The target is an ANTAR domain-containing protein from Kineococcus, and the sequence used here may be just one domain of it. Its binding site is mostly helical, a stretch of small and hydrophobic side chains mixed with a few polar and charged ones.

Target sequence: MTSKQQPGREQLSRELGSGIAALVVTAVEVGHGELEARRQVAGFLRGLRLDPGAVLRAAIAGVAGLAPAETVESDEAPGVEDQLLAALEAREWLERMAADVAQDRPVWPLG

The starting design, a three-helix minibinder of 67 residues: MTDESAARFLRLAAEYLRLFKGDKERKRFLLDFVEDILEEYPGEDPSDEEMRALFRRFEREWERRRR

The two are predicted to dock like this:
């Protein structure tokens, strides 16, 4: 079952995770609460055939790639602190979601 | 949408979010749009052209809302 066809699923998990990371960071930036972000993430994961834990772990890695720690050479100095704070909070939310999934708890508890 | 199409769609959405840097209201509108599209697009794999058309639709709806 881990043939050449399986690498496509791992890559899809990474791509979806990267996209979800951007959405959750954005949710923090625009003032959404963790609960609303969980609702959207759960909606995305519910429609997929991928392992939700794998996608969430990829999203956590994706947030780390978005953090501006050593990439502060860009020309938007005023936005760096806000991006760092948003990335840190998004990572915390995603880590809690991943922990819940690892314990067989839902990403969105009200559904 | 299939897993492959959903991945492409979210990647495009992320690219647009980068373009909307500093415009929180437009980013918020895009988050809602992404959720609506995933609910609206039942079981088909949109082509690259159809996905771009979805984002052109987003731009038109955003412009109408701004007024």
């Amino acid at each position: 079952m881990t043939s050449k066809q399986q690498p496509g699923r791992e890559q899809l998990s990474r791509e979806l995770g990267s996209g979800i990371a951007a959405l959750v960071v954005t949710a923090v930036e625009v003032g959404h609460g963790e609960l609303e972000a969980r609702r959207q993430v759960a909606g995305f994961l519910r429609g997929l055939r991928l392992d939700p834990g794998a996608v969430l772990r990829a999203a956590i890695a994706g947030v780390a790639g978005l953090a501006p720690a050593e990439t502060v050479e860009s020309d938007e100095a005023p936005g760096v602190e806000d991006q760092l704070l948003a990335a840190l909070e998004a990572r915390e939310w995603l880590e809690r979601m991943a922990a819940d999934v690892a314990q067989d708890r839902p990403v969105w508890p009200l559904g | 949408m299939t897993d492959e199409s959903a991945a492409r769609f979210l990647r495009l959405a992320a690219e647009y979010l980068r373009l909307f840097k500093g415009d929180k209201e437009r980013k918020r509108f895009l988050l809602d749009f992404v959720e609506d599209i995933l609910e609206e697009y039942p079981g088909e794999d949109p082509s690259d052209e159809e996905m771009r058309a979805l984002f052109r639709r987003f731009e038109r709806e955003w412009e109408r809302r701004r007024r």

The binder's first helix runs from target L48, L50 and L12 toward T26, while its second runs from target V30 toward F44. All structures here are computed, and every outcome comes from comparing predicted interfaces rather than from measurement. Each trial edits the template, meaning the best design so far, and edited positions always belong to the binder.

## Trial 1: Positions 3 and 7

With D3->L and A7->V, the design is predicted to bind more tightly. Both sit early in the first helix. Binder D3 lay against target L48 and L50 and hydrogen-bonded to the backbone of R49, whereas leucine turns to target L12 and L16. Valine extends position 7's reach from target L16 to L12 and E15. Better cover for these leucines may explain the gain, though neither edit is tested alone. Both enter the template.

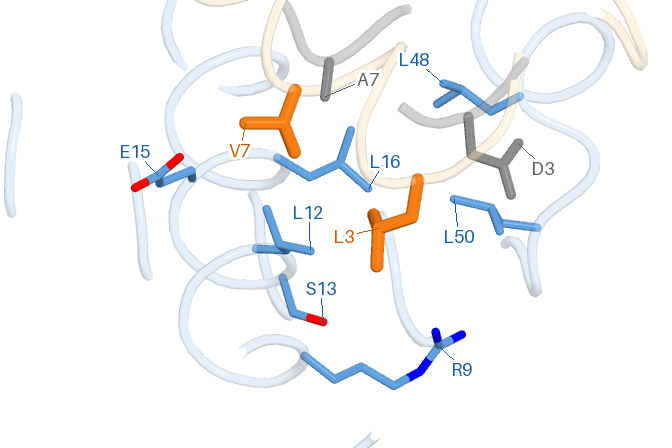
D3->L and A7->V near target L12, E15, L16, L48 and L50, with old side chains gray, new ones orange and target residues blue. Only one of the repeated predictions is pictured each time, with dashes for its possible hydrogen bonds; the text counts only contacts that most of the models share.

## Trial 2: Positions 3, 10 and 38

L3->A, L10->V and L38->F together improve the modelled interface. Position 3 leaves target L12 and L16 for L50, and position 10 trades target I20 for L16, G19 and L23. In the second helix, position 38 loses target G47 but keeps F44, now meeting one aromatic ring with another. Either the ring pairing or the valine's fit could be responsible, and all three edits carry forward.

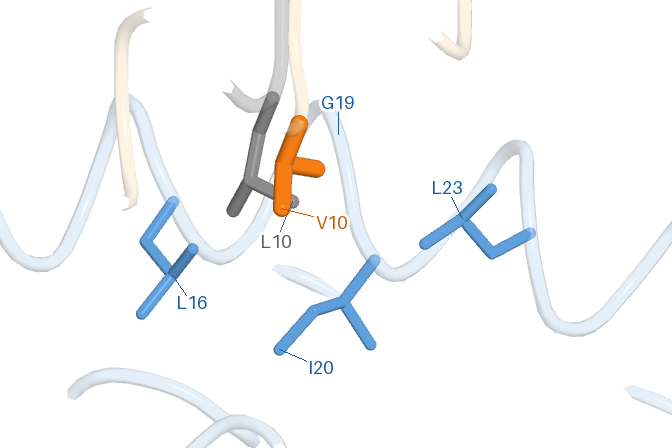
L10->V beside target L16, G19, I20 and L23.

## Trial 3: Positions 35 and 38

E35->D with F38->Y is predicted to diminish binding. Aspartate preserves the glutamate's salt bridge to target R39 and hydrogen bond to Q40. Tyrosine stays against target F44 and adds hydrogen bonds to the backbone of G43 and F44. Those bonds may not repay the cost of taking a hydroxyl out of water, or the shorter acid may fit less comfortably. The template stays as it is.

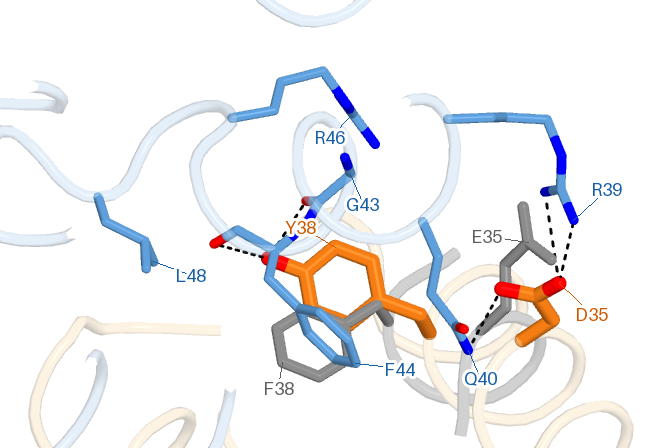
F38->Y and E35->D with target R39, Q40, G43 and F44.

## Trial 4: Positions 2, 4 and 31

After T2->Y, E4->N and L31->Y, the modelled interface deteriorates sharply. In the template, binder T2 and E4 only graze the target, while L31 nestles among target L23, T26 and A27. The variant has no reliable placement, so its contacts cannot be read. Crowding by the larger tyrosine at 31 is one plausible cause, and the edits are dropped.

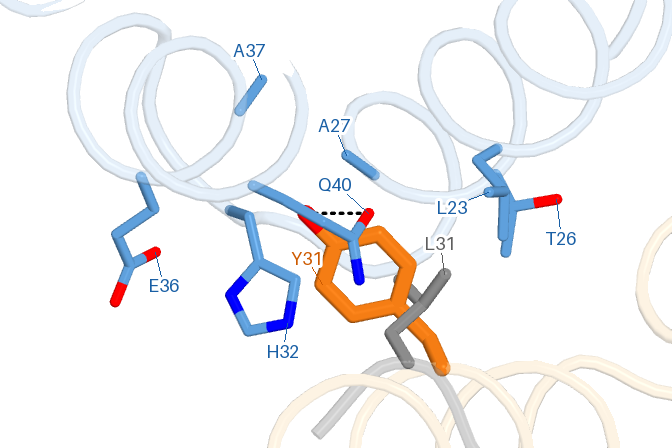
L31->Y among target L23, T26, A27, H32 and Q40.

## Trial 5: Positions 1, 31 and 35

The variant carrying M1->Q, L31->P and E35->L is predicted to bind more weakly. Position 1 is peripheral either way. Proline retains target L23 but loses T26 and A27, and it lacks the backbone NH that helps hold a helix together. Leucine at 35 exchanges polar bonds to target R39 and Q40 for contact with G43 and F44. Binder D32 picks up those polar partners, apparently without making up the difference. Nothing is kept.

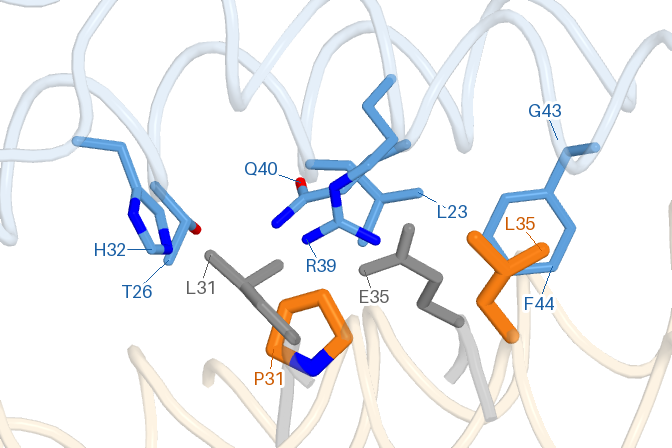
L31->P and E35->L with target L23, T26, R39, Q40, G43 and F44.

## Trial 6: Positions 10 and 28

V10->P and R28->E are predicted to diminish binding greatly. Binder V10 had rested on target L16, G19 and L23, while R28 touched target V30 and H32 and hydrogen-bonded to the V30 backbone. No trustworthy arrangement emerges for the variant. Proline probably disturbs the first helix, and glutamate cannot donate arginine's hydrogen bond, so either could contribute. The template stands.

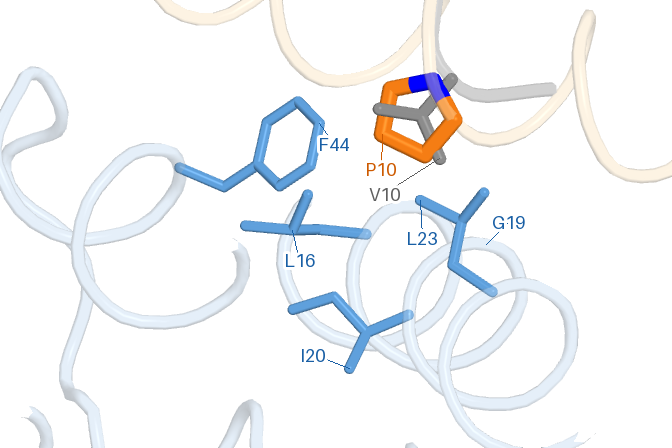
V10->P near target L16, G19, I20, L23 and F44.

## Trial 7: Positions 14 and 38

With A14->S and F38->I, the modelled interface deteriorates. Serine, like alanine, makes only glancing contact around target A22. Isoleucine still reaches target F44, so the contacts reveal little. A branched side chain may match that ring less well than phenylalanine does, or the serine hydroxyl may be out of place on a nonpolar surface. Both edits are discarded.

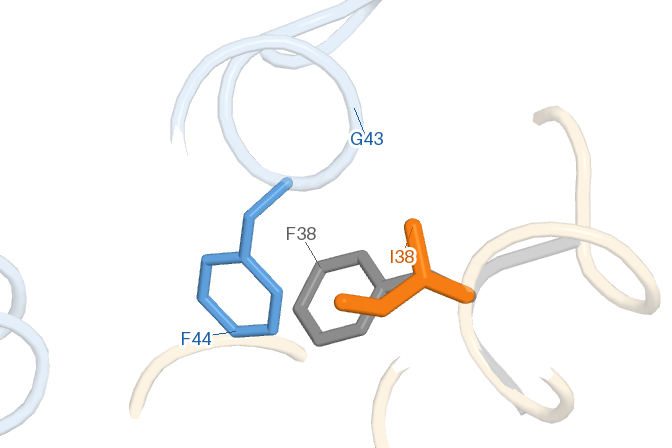
F38->I beside target G43 and F44.

## Trial 8: Positions 3, 7 and 17

A3->D, V7->A and L17->A leave predicted binding about the same. Aspartate regains the hydrogen bond to the backbone of target R49, while position 7 loses target L12 and E15, and position 17 nearly lets go of T26. Elsewhere, binder V10 gains target I20 and binder A13 gains L23. Gains and losses may cancel, which would not make each edit harmless alone. The template is unchanged.

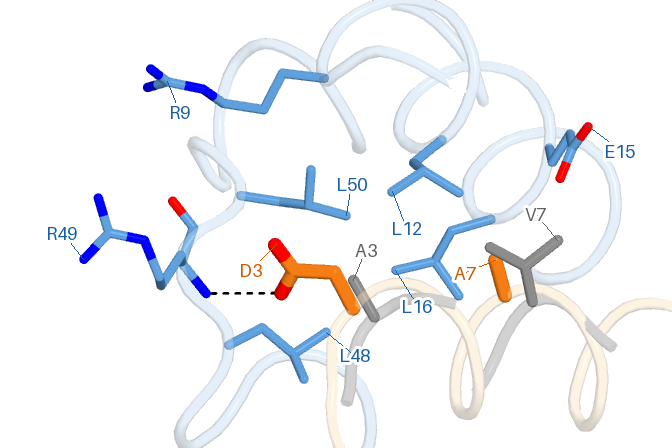
A3->D and V7->A with target L12, E15, L16, R49 and L50.

## Trial 9: Positions 35 and 38

Pairing E35->D with F38->E gives a design predicted to bind more weakly. Aspartate again holds target R39 and Q40. Glutamate at 38 touches target G43 and hydrogen-bonds to the F44 backbone, but gives up the packing against F44. That loss is a likely cost, although the aspartate shared with trial 3 could hurt in both cases. Neither edit is adopted.

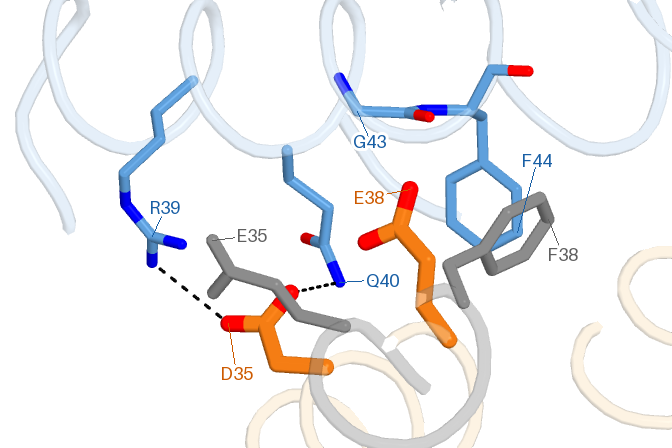
E35->D and F38->E facing target R39, Q40, G43 and F44.

## Trial 10: Positions 6 and 17

A6->L and L17->F make the modelled interface deteriorate severely. Yet both residues touch more of the target: position 6 adds L16 and F44 to its contact with L48, and position 17 adds L23 to T26. Meanwhile, binder R11 loses its salt bridge to target E15. The extra bulk may keep the first helix from seating well, and the template retains its smaller residues.

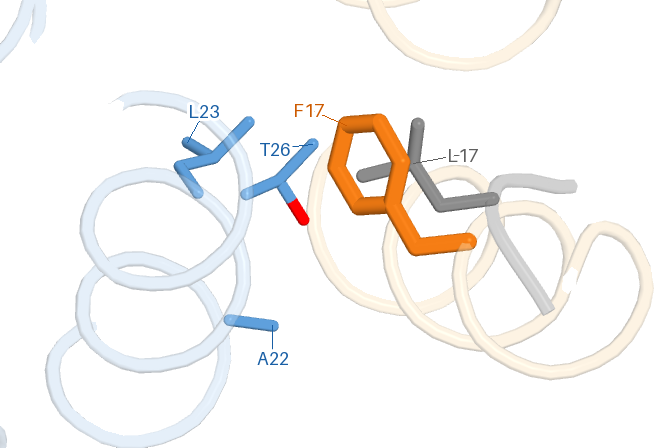
L17->F next to target A22, L23 and T26.

## Trial 11: Positions 14 and 16

A14->V and Y16->R are predicted to boost binding. Where alanine only brushed target A22, valine settles onto both G19 and A22, small residues that leave room for a modest hydrophobic side chain. Binder D32 also gains a hydrogen bond to target Q40. Position 16 has no lasting target contact before or after, so valine is the likelier contributor, though arginine could act indirectly. Both join the template.

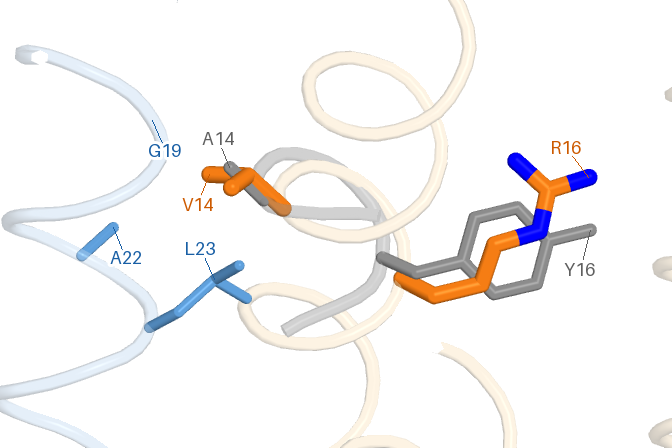
A14->V and Y16->R with target G19, A22 and L23.

## Trial 12: Positions 7, 14 and 17

With V7->W, V14->N and L17->S, the design is predicted to bind far more weakly. Tryptophan reaches target E15 and L16, as valine already did. Asparagine hydrogen-bonds to the backbone of target G19 and touches A22 and L23, while serine hardly reaches T26. The salt bridge from binder R11 to target E15 also disappears. Bulk at 7 and polarity at 14 are both suspects, and the edits are set aside.

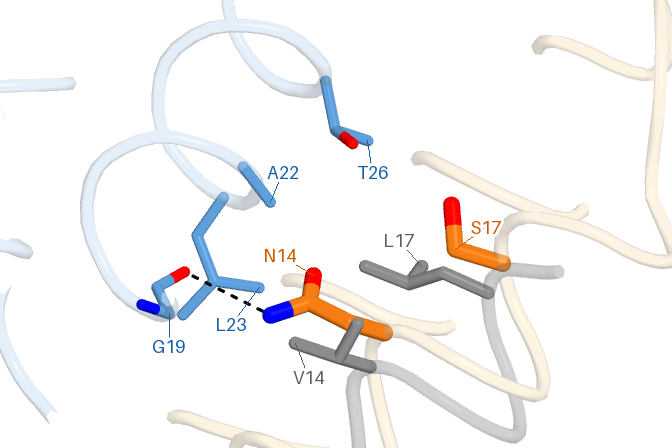
V14->N and L17->S along target G19, A22, L23 and T26.

## Trial 13: Positions 37 and 55

Following I37->M and F55->Y, the modelled interface deteriorates. These positions, in the second and third helices, have no consistent contact with the target in either form. The contacts do not explain the result, though the binder's internal packing may be affected. The template remains in place.

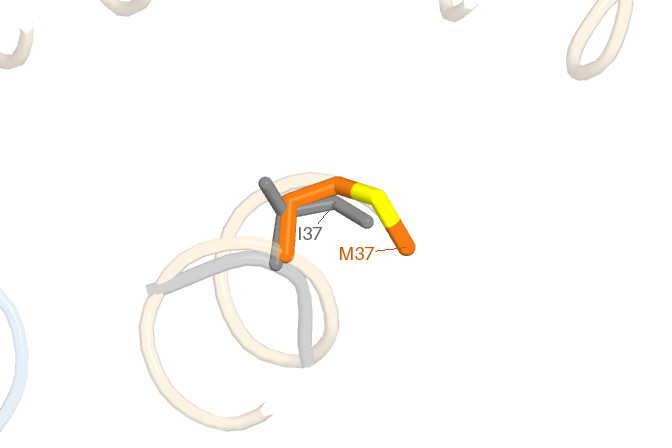
I37->M, with no target residue close enough to draw.

## Trial 14: Positions 14 and 17

V14->S plus L17->M is predicted to diminish binding. Methionine keeps target T26 and adds L23, but serine only skims target G19 and A22, where valine sat snugly. This fits the idea that position 14 benefits from a compact nonpolar side chain, without ruling out a cost from methionine. Neither edit carries forward.

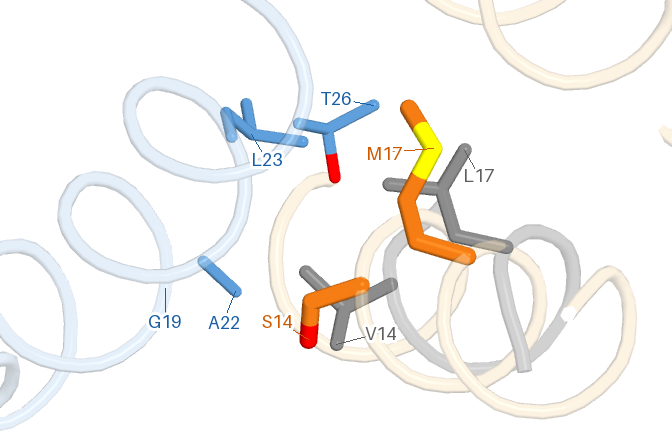
V14->S and L17->M beside target G19, A22, L23 and T26.

## Trial 15: Positions 7, 17 and 28

V7->E, L17->Q and R28->I yield a design predicted to bind much more weakly. Its position on the target is too uncertain to interpret, leaving only the old contacts as clues. Glutamate would bring a negative charge near target E15, and glutamine replaces a hydrophobic partner for T26. Isoleucine cannot reproduce arginine's hydrogen bond to target H32 or its salt bridge to E36. All three are dropped.

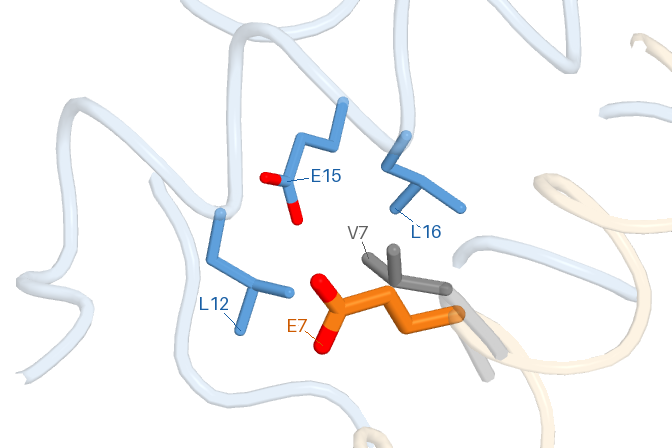
V7->E near target L12, E15 and L16.

## Trial 16: Positions 14, 17 and 31

Under V14->I, L17->Q and L31->Y, the modelled interface deteriorates markedly. Isoleucine keeps target A22 but loses G19. Glutamine hydrogen-bonds to target T26, and tyrosine retains leucine's partners while bonding to Q40. However, binder V10, K27 and R28 lose their packing against target L16, T26 and H32, respectively. The larger side chains may be making their own contacts at their neighbours' expense. The template holds.

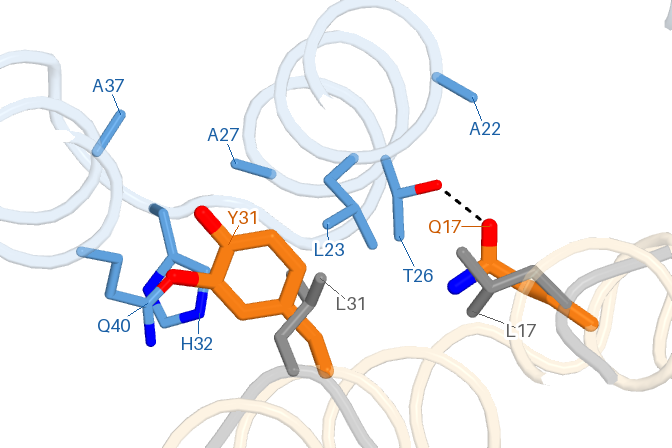
L31->Y and L17->Q with target L23, T26, A27, H32 and Q40.

## Trial 17: Positions 46 and 65

The design with P46->L and R65->A is predicted to bind more tightly. Position 46 lies in a loop and 65 in the third helix, and neither engages the target steadily before or after. The contacts offer no explanation, and an effect on the binder's own fold is only a possibility. Both edits pass into the template.

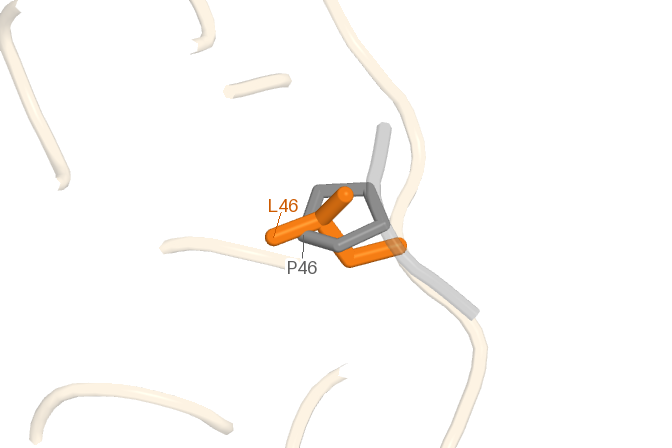
P46->L, with no target residue near enough to show.

## Trial 18: Positions 7 and 24

V7->I and K24->Y leave the modelled interface about level. Isoleucine covers target L12, E15 and L16 just as valine does, and tyrosine firms up a faint contact with target V30. Binder V10 loses target L16 and binder V14 loses G19, perhaps offsetting that gain. The edits are not retained.

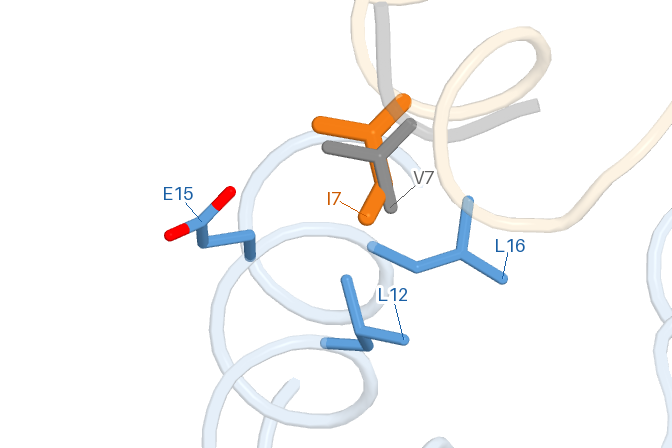
V7->I against target L12, E15 and L16.

## The final design

The best design overall comes from trial 17 and is predicted to bind far more tightly than the start. Its net edits are D3->A, A7->V, L10->V, A14->V, Y16->R, L38->F, P46->L and R65->A.

Final sequence: MTAESAVRFVRLAVERLRLFKGDKERKRFLLDFVEDIFEEYPGEDLSDEEMRALFRRFEREWERARR

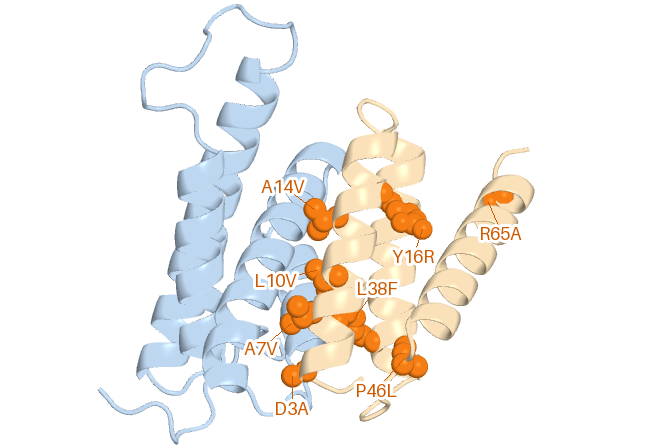
The final complex, with the target pale blue, the binder pale orange and side chains that differ from the start as orange spheres.

## What this target wants

The predictions favor a row of compact hydrophobic side chains on the binder's first helix. Valines at 7, 10 and 14 follow the target surface from L12 and L16 across G19 to A22 and L23. Alanines at 3 and 6 meet target L50 and L48, and leucine at 17 meets T26, although one combination tolerates alanine there.

On the second helix, they favor leucine at 31 against target L23, T26 and A27, with valine at 34 and phenylalanine at 38 against F44. Polar residues complete this face: binder K27 pairs with target E29, binder R28 lies along target V30 and H32, and binder D32 and E35 hydrogen-bond to target Q40.

Because the edits come in groups, preferences at single positions remain inferences. Still, the predictions lean against designs with proline in the contacting helices, bulky residues at 6, aromatic rings at 7, 17 or 31, polar replacements at 14 or 38, or no arginine at 28. They tend to favor a close nonpolar fit over extra bulk or an added hydrogen bond.